# Refining a nanobody against a phage DUF4397 protein

The target is a DUF4397 domain-containing protein from an uncultured Caudovirales phage: MNIIKPSANVISLTTQNTVYNSVLVYVAATTAAQVNVFSNASTQYASFVVPANQYIFVQKNPTDLISANVAVLATPAAYRG

The starting nanobody, numbered sequentially along its chain: QVQLVESGGGLVQAGGSLRLSCAASGNIDSSYLMGWYRQTPGSQRELVATIYIEPDGSAGNTNYVDSVKGRFTISGDNAKNTVYLQMSSLKPEDTAVYYCNLFTIDLERLRPYNYWGQGTQVTVSS

A model of the two together, with the target as the first chain:
């Protein structure tokens, strides 16, 4: 059984944010949200939809940025803290 | 279990102001988002504003949909687990049912919890 645990405080996410330079980010949404992922050069390379009342995990390079079109909750995640 | 109680809706003339209140009851031991959404018949519920609440009850970041920026202000009262939406310069297109929302995560189970109020009608006459 894989155990994934948050490794830092939850933040509210809308504008571009590295989420504590994490490689794995838990993202949860109240209503359907579009979550976008950017390289350091502000080049978007991924887009995900988080369904209402659901979550996803986003894997990224540490300095990549995540944004959302509506406020979502995000936290870094890791196997075993 | 969390319960949300909304108040402050009503009828107002265009250009007027209203203040919505949403009181949360129950135990909330983690950070959460509270916010206001609105809905007209035949449409999906639309985000209006959100406010992030720290575990100690202090207010964090706020966010607004573009159509209300500069006119609406969301704020929190950490002593009362209450969130307010101050609505100013109201327009007829602001007419809708306004719903309070509280969204949090159970970090031990990685499970989101989403709580909604029953809604309060706001009607802006021209």
């Amino acid at each position: 059984m894989n155990i994934i645990k948050p490794s830092a405080n939850v933040i509210s996410l809308t504008t571009q944010n590295t989420v504590y330079n994490s490689v794995l980010v838990y993202v949860a949404a109240t209503t359907a949200a579009q979550v976008n992922v950017f390289s350091n050069a502000s080049t978007q390379y991924a887009s995900f939809v988080v369904p209402a009342n659901q979550y996803i995990f986003v894997q990224k390079n540490p300095t990549d940025l995540i944004s959302a079109n509506v406020a979502v909750l995000a936290t870094p995640a890791a196997y075993r803290g | 279990q969390v319960q949300l109680v909304e108040s402050g809706g009503g009828l107002v003339q265009a250009g007027g102001s209203l203040r919505l209140s949403c009181a949360a009851s129950g135990n909330i031991d983690s950070s959460y988002l509270m916010g206001w959404y609105r809905q007209t018949p035949g449409s999906q519920r639309e985000l209006v504003a959100t406010i992030y609440i720290e575990p100690d009850g202090s207010a964090g970041n706020t966010n607004y949909v573009d159509s209300v920026k500069g006119r609406f202000t969301i704020s929190g009262d950490n002593a009362k687990n209450t969130v307010y939406l101050q609505m100013s310069s109201l327009k007829p297109e602001d007419t809708a049912v306004y719903y309070c929302n509280l969204f949090t995560i159970d970090l031990e189970r990685l499970r989101p919890y989403n709580y909604w109020g029953q809604g309060t009608q706001v009607t802006v006459s021209s």

All structures and binding outcomes here come from computation, and none has been measured.

## Round 1

What does L33S/I105Y/N114Q do to the starting nanobody?

It ranks lower and has no reliable pose, so the start remains the working design. The binder's L33, in CDR1, lies against target A71, V72 and L73. In CDR3, I105 meets target Y26, A28 and L73, while N114 hydrogen-bonds to the target's T30 backbone. Serine may leave a gap and tyrosine may crowd its neighbors.

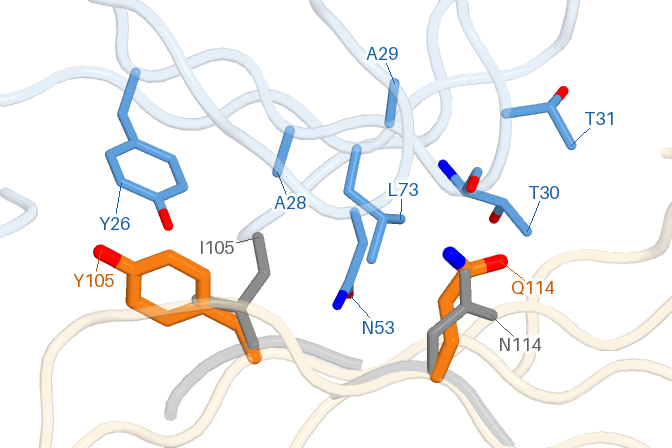
I105Y and N114Q are overlaid on the earlier pose near target Y26, A28, T30 and L73, with old side chains gray, new ones orange and target residues blue. Throughout, dashed lines are the polar contacts of just the one model drawn; a bond that most other predictions lack is treated as absent in the text.

## Round 2

How does L33F/L107I/L110N fare?

The result is a predicted loss, with uncertain placement. In the working design, CDR3's L107 touches target P6 and V10. L110 rests on target P6, Y26 and F57 and forms a backbone hydrogen bond to Y26. Polar asparagine probably suits this nonpolar patch poorly, though the other mutations could contribute.

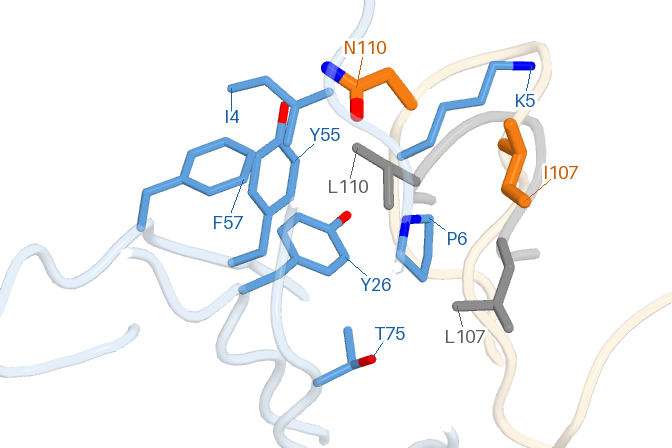
L110N and L107I appear beside target P6, Y26 and F57.

## Round 3

What follows from T50W/F103L/R111W?

These mutations are expected to reduce affinity, and no dependable pose emerges. The binder's T50, in CDR2, sits against target A71, where tryptophan may not fit. In CDR3, F103 covers target A28, A29, T30 and L73, and R111 only grazes target Y26. Their separate effects are unknown.

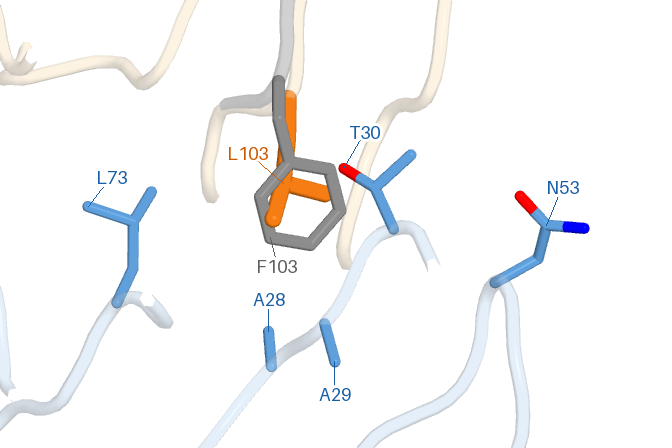
F103L is shown with target A28, A29, T30 and L73.

## Round 4

Where does L33Y/P112L/Y113F land?

It ranks lower, without a convincing pose. The binder's P112 nestles against target Q54 and Y55, while Y113 just brushes target N53. Losing proline may loosen CDR3, and tyrosine at 33 may be too bulky beside target A71 and L73.

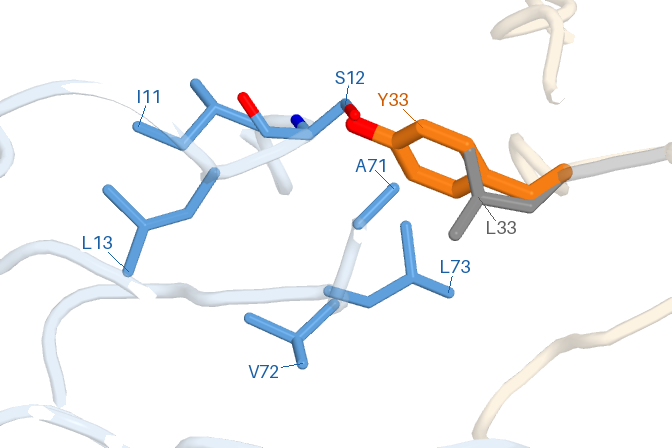
L33Y is overlaid on the earlier pose near target A71, V72 and L73.

## Round 5

What happens with Y52I/F103L/E108D?

This set is predicted to stabilize the complex and becomes the working design. In CDR2, Y52 bonded to the target's V10 backbone and touched its I11, S12 and L73, whereas I52 keeps only S12. Binder L103 retains target A29 and L73, and position 108 makes no lasting contact either way.

Elsewhere, binder N101 gains a hydrogen bond to target T30, Y37 reaches that same residue, and P112 reaches target A28. Binder L107 leaves target V10, and N114 loses its bond to the T30 backbone. Smaller side chains may let the nanobody settle differently, but no single mutation can take the credit.

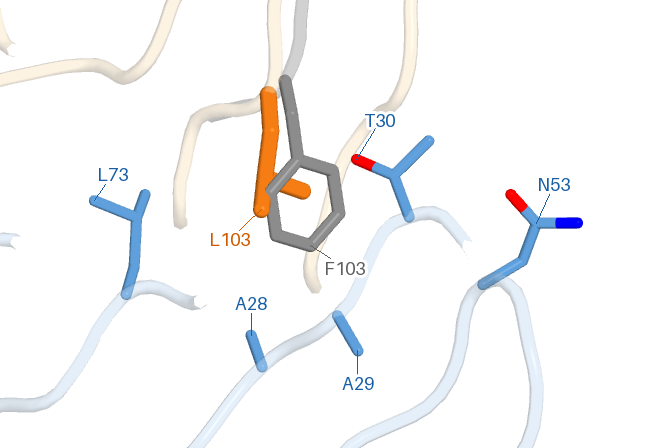
F103L appears among target A28, A29, T30 and L73.

## Round 6

How does the new working design respond to S30N/N101Q/N114R?

It suffers a large predicted loss, and its placement becomes uncertain. Binder S30 scarcely reaches target V10, but N101 and N114 both hydrogen-bond to target T30, with N114 also bonding to target N53. Longer side chains may overshoot these nearby partners.

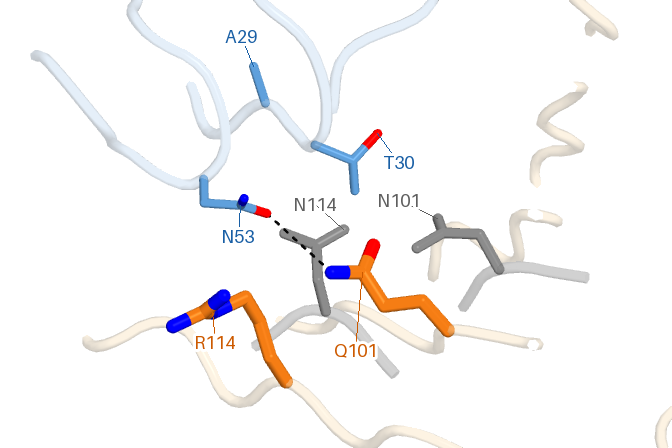
N114R and N101Q are drawn with target T30 and N53.

## Round 7

What about N101P/L103F/P112L?

The variant ranks far lower and lacks a trustworthy pose. Proline cannot supply binder N101's side-chain hydrogen bond to target T30. The other mutations add bulk where L103 meets target A29 and L73 and where P112 meets target A28, Q54 and Y55, possibly crowding that stretch.

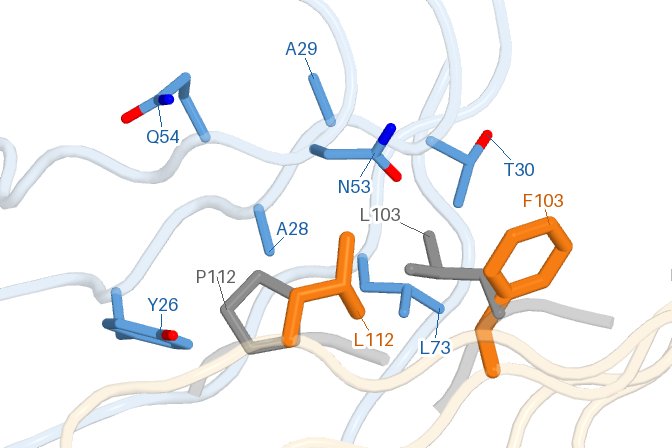
P112L and L103F are shown near target A28, A29, Q54 and L73.

## Round 8

Does I52L/L103F/N114S help or hurt?

It is expected to reduce affinity, so round 5's design stays. Binder L52 adds target I11 to its S12 contact, and F103 regains target A28 and T30. Binder L47 also reaches target A71, and N61 bonds to the target's S12 backbone.

However, S114 gives up asparagine's hydrogen bonds to target T30 and N53, and binder L33 slips off target A71 and V72. These losses may outweigh the gains: broader contact at a mutated position does not guarantee a better prediction.

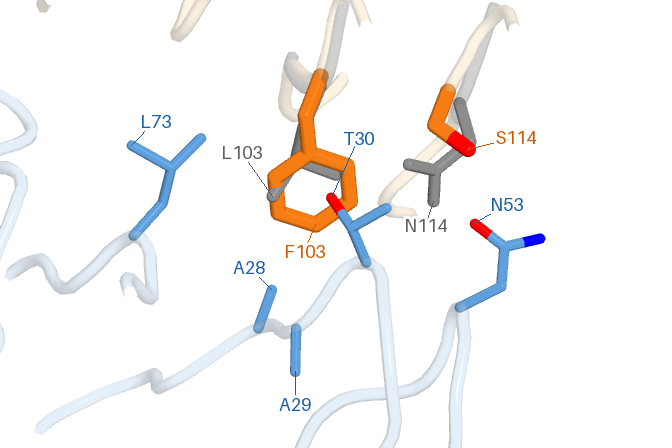
L103F and N114S appear with target A28, T30, N53 and L73.

## Round 9

What comes of S31Y/T104Y/N114H?

The complex is predicted to be strongly destabilized, with no clear pose. Binder S31 lies against target V10, T104 skims target L73, and N114 bonds to target T30 and N53. Each is replaced by a larger ring, for which there may be too little room.

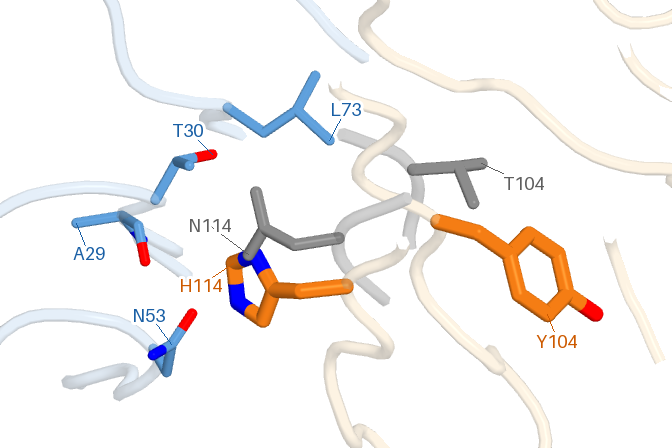
N114H and T104Y are drawn near target T30, N53 and L73.

## Round 10

How does L33N/I52Y/L110I compare?

It brings a large predicted loss and an unreliable pose. Asparagine puts a polar group where binder L33 meets nonpolar target A71, V72 and L73, and tyrosine restores bulk beside target S12. Isoleucine branches closer to the backbone than leucine, which could disturb binder L110's backbone bond to target Y26.

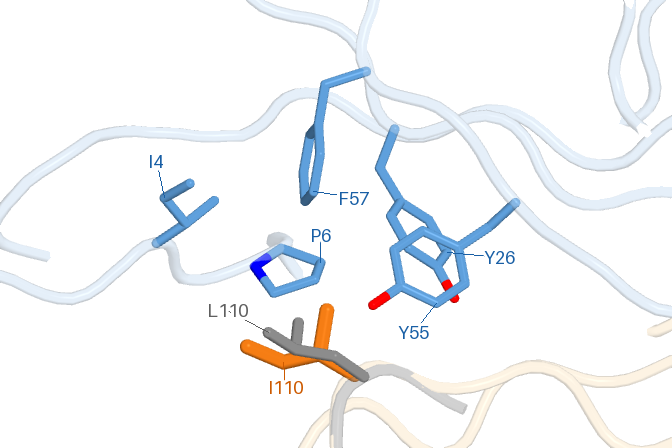
L110I is shown beside target P6, Y26 and F57.

## Round 11

What is the effect of L103F/T104S/I105V?

Affinity is expected to fall sharply, and the pose is unresolved. Binder I105 spans target V10, Y26, A28 and L73, which the shorter valine may fail to do. T104 has little contact to lose. Phenylalanine at 103 is compatible with a pose in round 8, so it is unlikely to explain this alone.

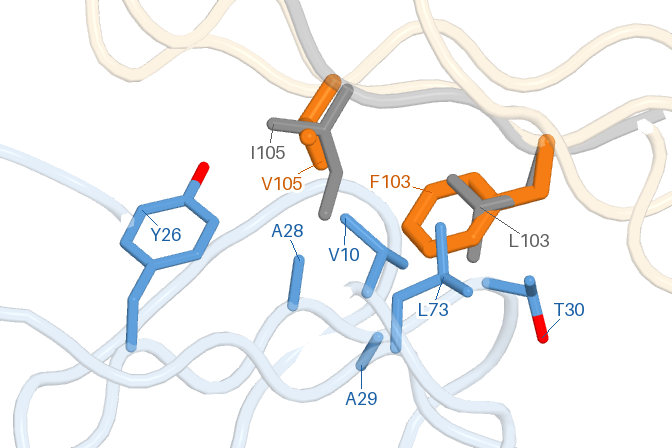
L103F and I105V appear among target V10, Y26, A28 and L73.

## Round 12

Where does S31I/L107R/R111Y rank?

It ranks far lower, with no credible placement. Binder L107 rests on target P6 and A8, which offer no charged partner for arginine. Isoleucine enlarges S31 beside target V10, while the replaced R111 only brushes target Y26 and Y55.

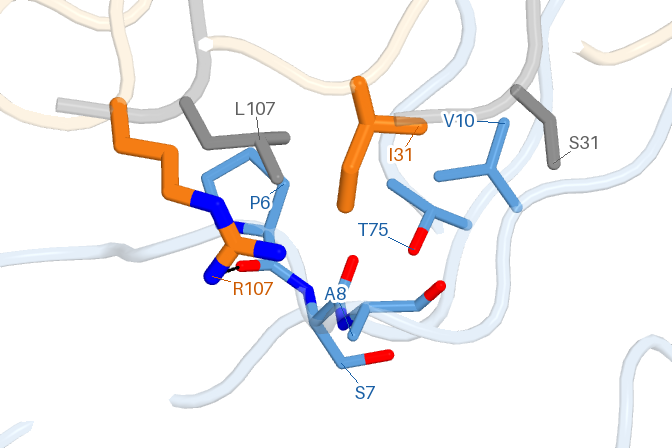
L107R and S31I are drawn with target P6, A8 and V10.

## Round 13

What does P55A/R111N/N114S change?

It gives a predicted gain and is carried forward. Binder position 55, in CDR2, stays clear of the target, and N111 grazes target Y26 and Y55 as arginine did. S114 keeps the hydrogen bond to target N53 but lets go of T30.

Binder S31 now bonds to the target's A8 backbone, L33 trades target A71 for S12, and L47 picks up A71. Binder L103 and I105 lose target L73 and A28, respectively. These shifts offer no clear explanation, and N114S also occurs in round 8's lower-ranked variant, so its companions probably matter.

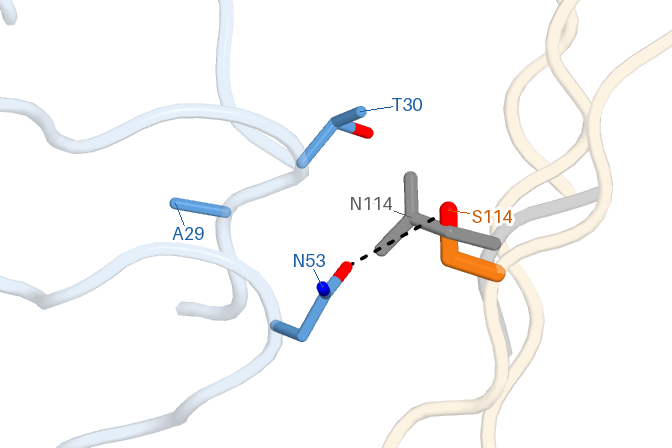
N114S is shown near target A29, T30 and N53.

## Round 14

How does D29S/E54L/Y113S turn out?

It is expected to enhance affinity and becomes the working design. Binder positions 29 and 113 have no persistent target contact before or after, and L54 only skims target A8 and V10, as glutamate did. Binder S31 loses its bond to target A8, and L110 leaves target P6. The contacts do not account for the gain, though removing negative charges or altering loop shape might.

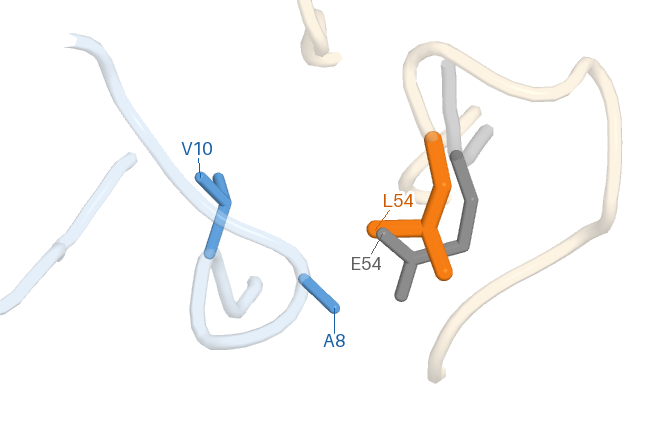
E54L appears beside target A8 and V10.

## Round 15

What happens under I52Y/L103V/I105A?

The variant ranks far lower and cannot be placed with confidence. Binder I52 now lies along target V10, I11 and S12, where tyrosine may no longer fit. Shortening L103 and I105 probably withdraws nonpolar cover from target A28 and A29 and from P6, Y26 and L73.

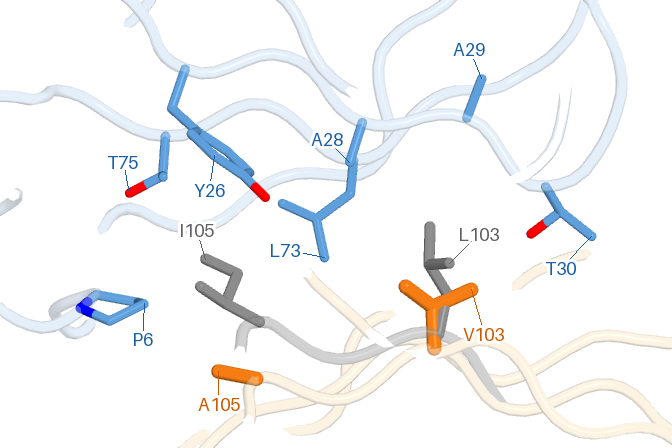
I105A and L103V are overlaid on the earlier pose near target P6, Y26, A28 and L73.

## Round 16

And how does N101R/L103M/P112T do?

A large predicted loss follows, with no settled pose. Arginine is much longer than binder N101, which bonds to target T30. Methionine is more flexible than L103, and threonine lacks the ring that P112 sets against target A28, N53, Q54 and Y55. Any of these could spoil the fit.

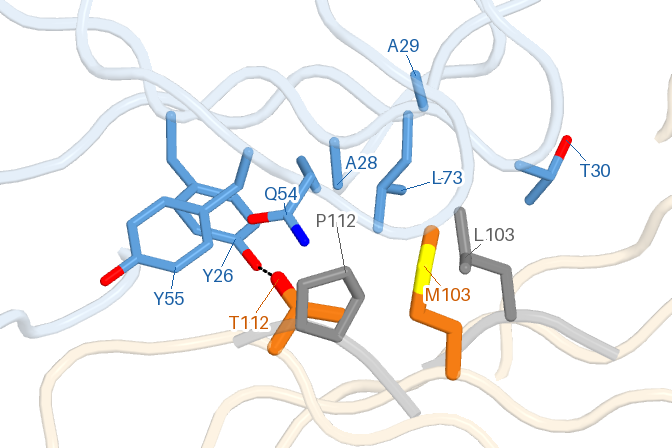
P112T and L103M are drawn among target A28, A29, Q54 and Y55.

## Round 17

What does I105L/N111V/S114N bring?

It is predicted to destabilize the complex greatly, leaving the pose in doubt. Binder N111 now rests on target Y55, and S114 bonds to target N53. Asparagine at 114 served earlier working designs, so suspicion falls more on valine at 111 or on leucine's different branching against target P6, Y26 and L73.

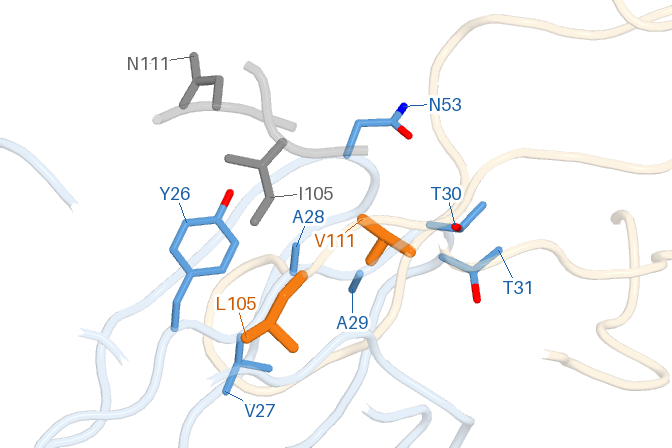
I105L and N111V are overlaid on the earlier pose near target Y26, A28 and N53.

## Round 18

How does L54F/L103E/R109Y affect the prediction?

Affinity is expected to drop steeply, and no firm pose is found. Binder L54 and R109 make only glancing contact, with target A8 and V10 and with target Y55, respectively. L103 sits on target A28 and A29, so burying a charged glutamate there is a plausible cause.

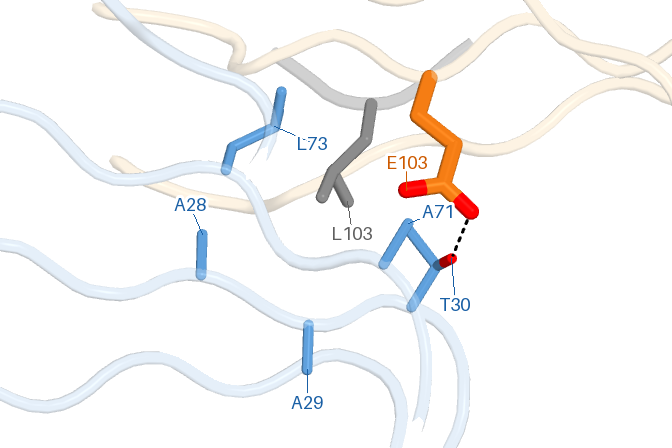
L103E is shown with target A28, A29 and L73.

## What this target wants from a binder

The best design is that of round 14, which also carries the mutations of rounds 5 and 13. It has a confidently modelled interface and ranks far higher than the start.

Its sequence: QVQLVESGGGLVQAGGSLRLSCAASGNISSSYLMGWYRQTPGSQRELVATIIILADGSAGNTNYVDSVKGRFTISGDNAKNTVYLQMSSLKPEDTAVYYCNLLTIDLDRLNPSSYWGQGTQVTVSS

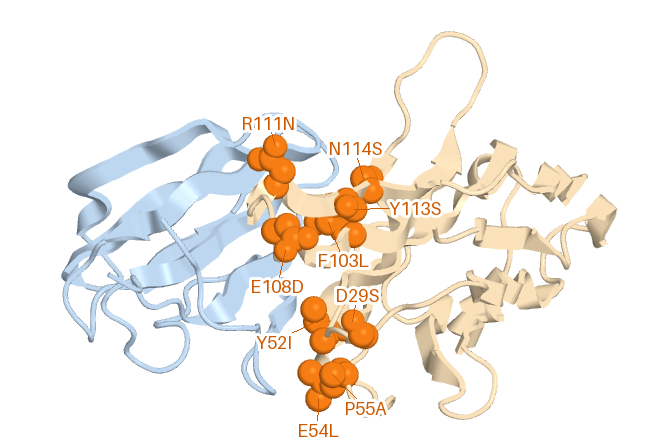
The final complex shows the target in pale blue, the binder in pale orange and side chains that differ from the start as orange spheres.

The predictions favor aliphatic side chains along the target's nonpolar surface. Binder L33 and I105 meet target L73, with I105 also covering P6 and Y26. I52 follows target V10 to S12, and L103 covers target A28 and A29. L110 lies on target I3, Y55 and F57 while its backbone bonds to Y26, and P112 fits against target A28 and N53 to Y55.

Short polar side chains are favored for hydrogen bonding: binder N101 to target T30, S114 to target N53, and T50, N61 and N63 to target S12. Framework Y37 and W116 meet target T30, and L47 meets target V70 and A71, though no round tests replacements for them.

Because the mutations come in groups, individual preferences remain inferences. Still, the predictions favor leaving binder L33, N101, I105, L107, L110 and P112 alone, since every variant that changes one ranks lower. They also argue against charge on the nonpolar patches and added bulk at 31, 50 or 114, and lean toward smaller side chains at 52 and 103 than the starting aromatics.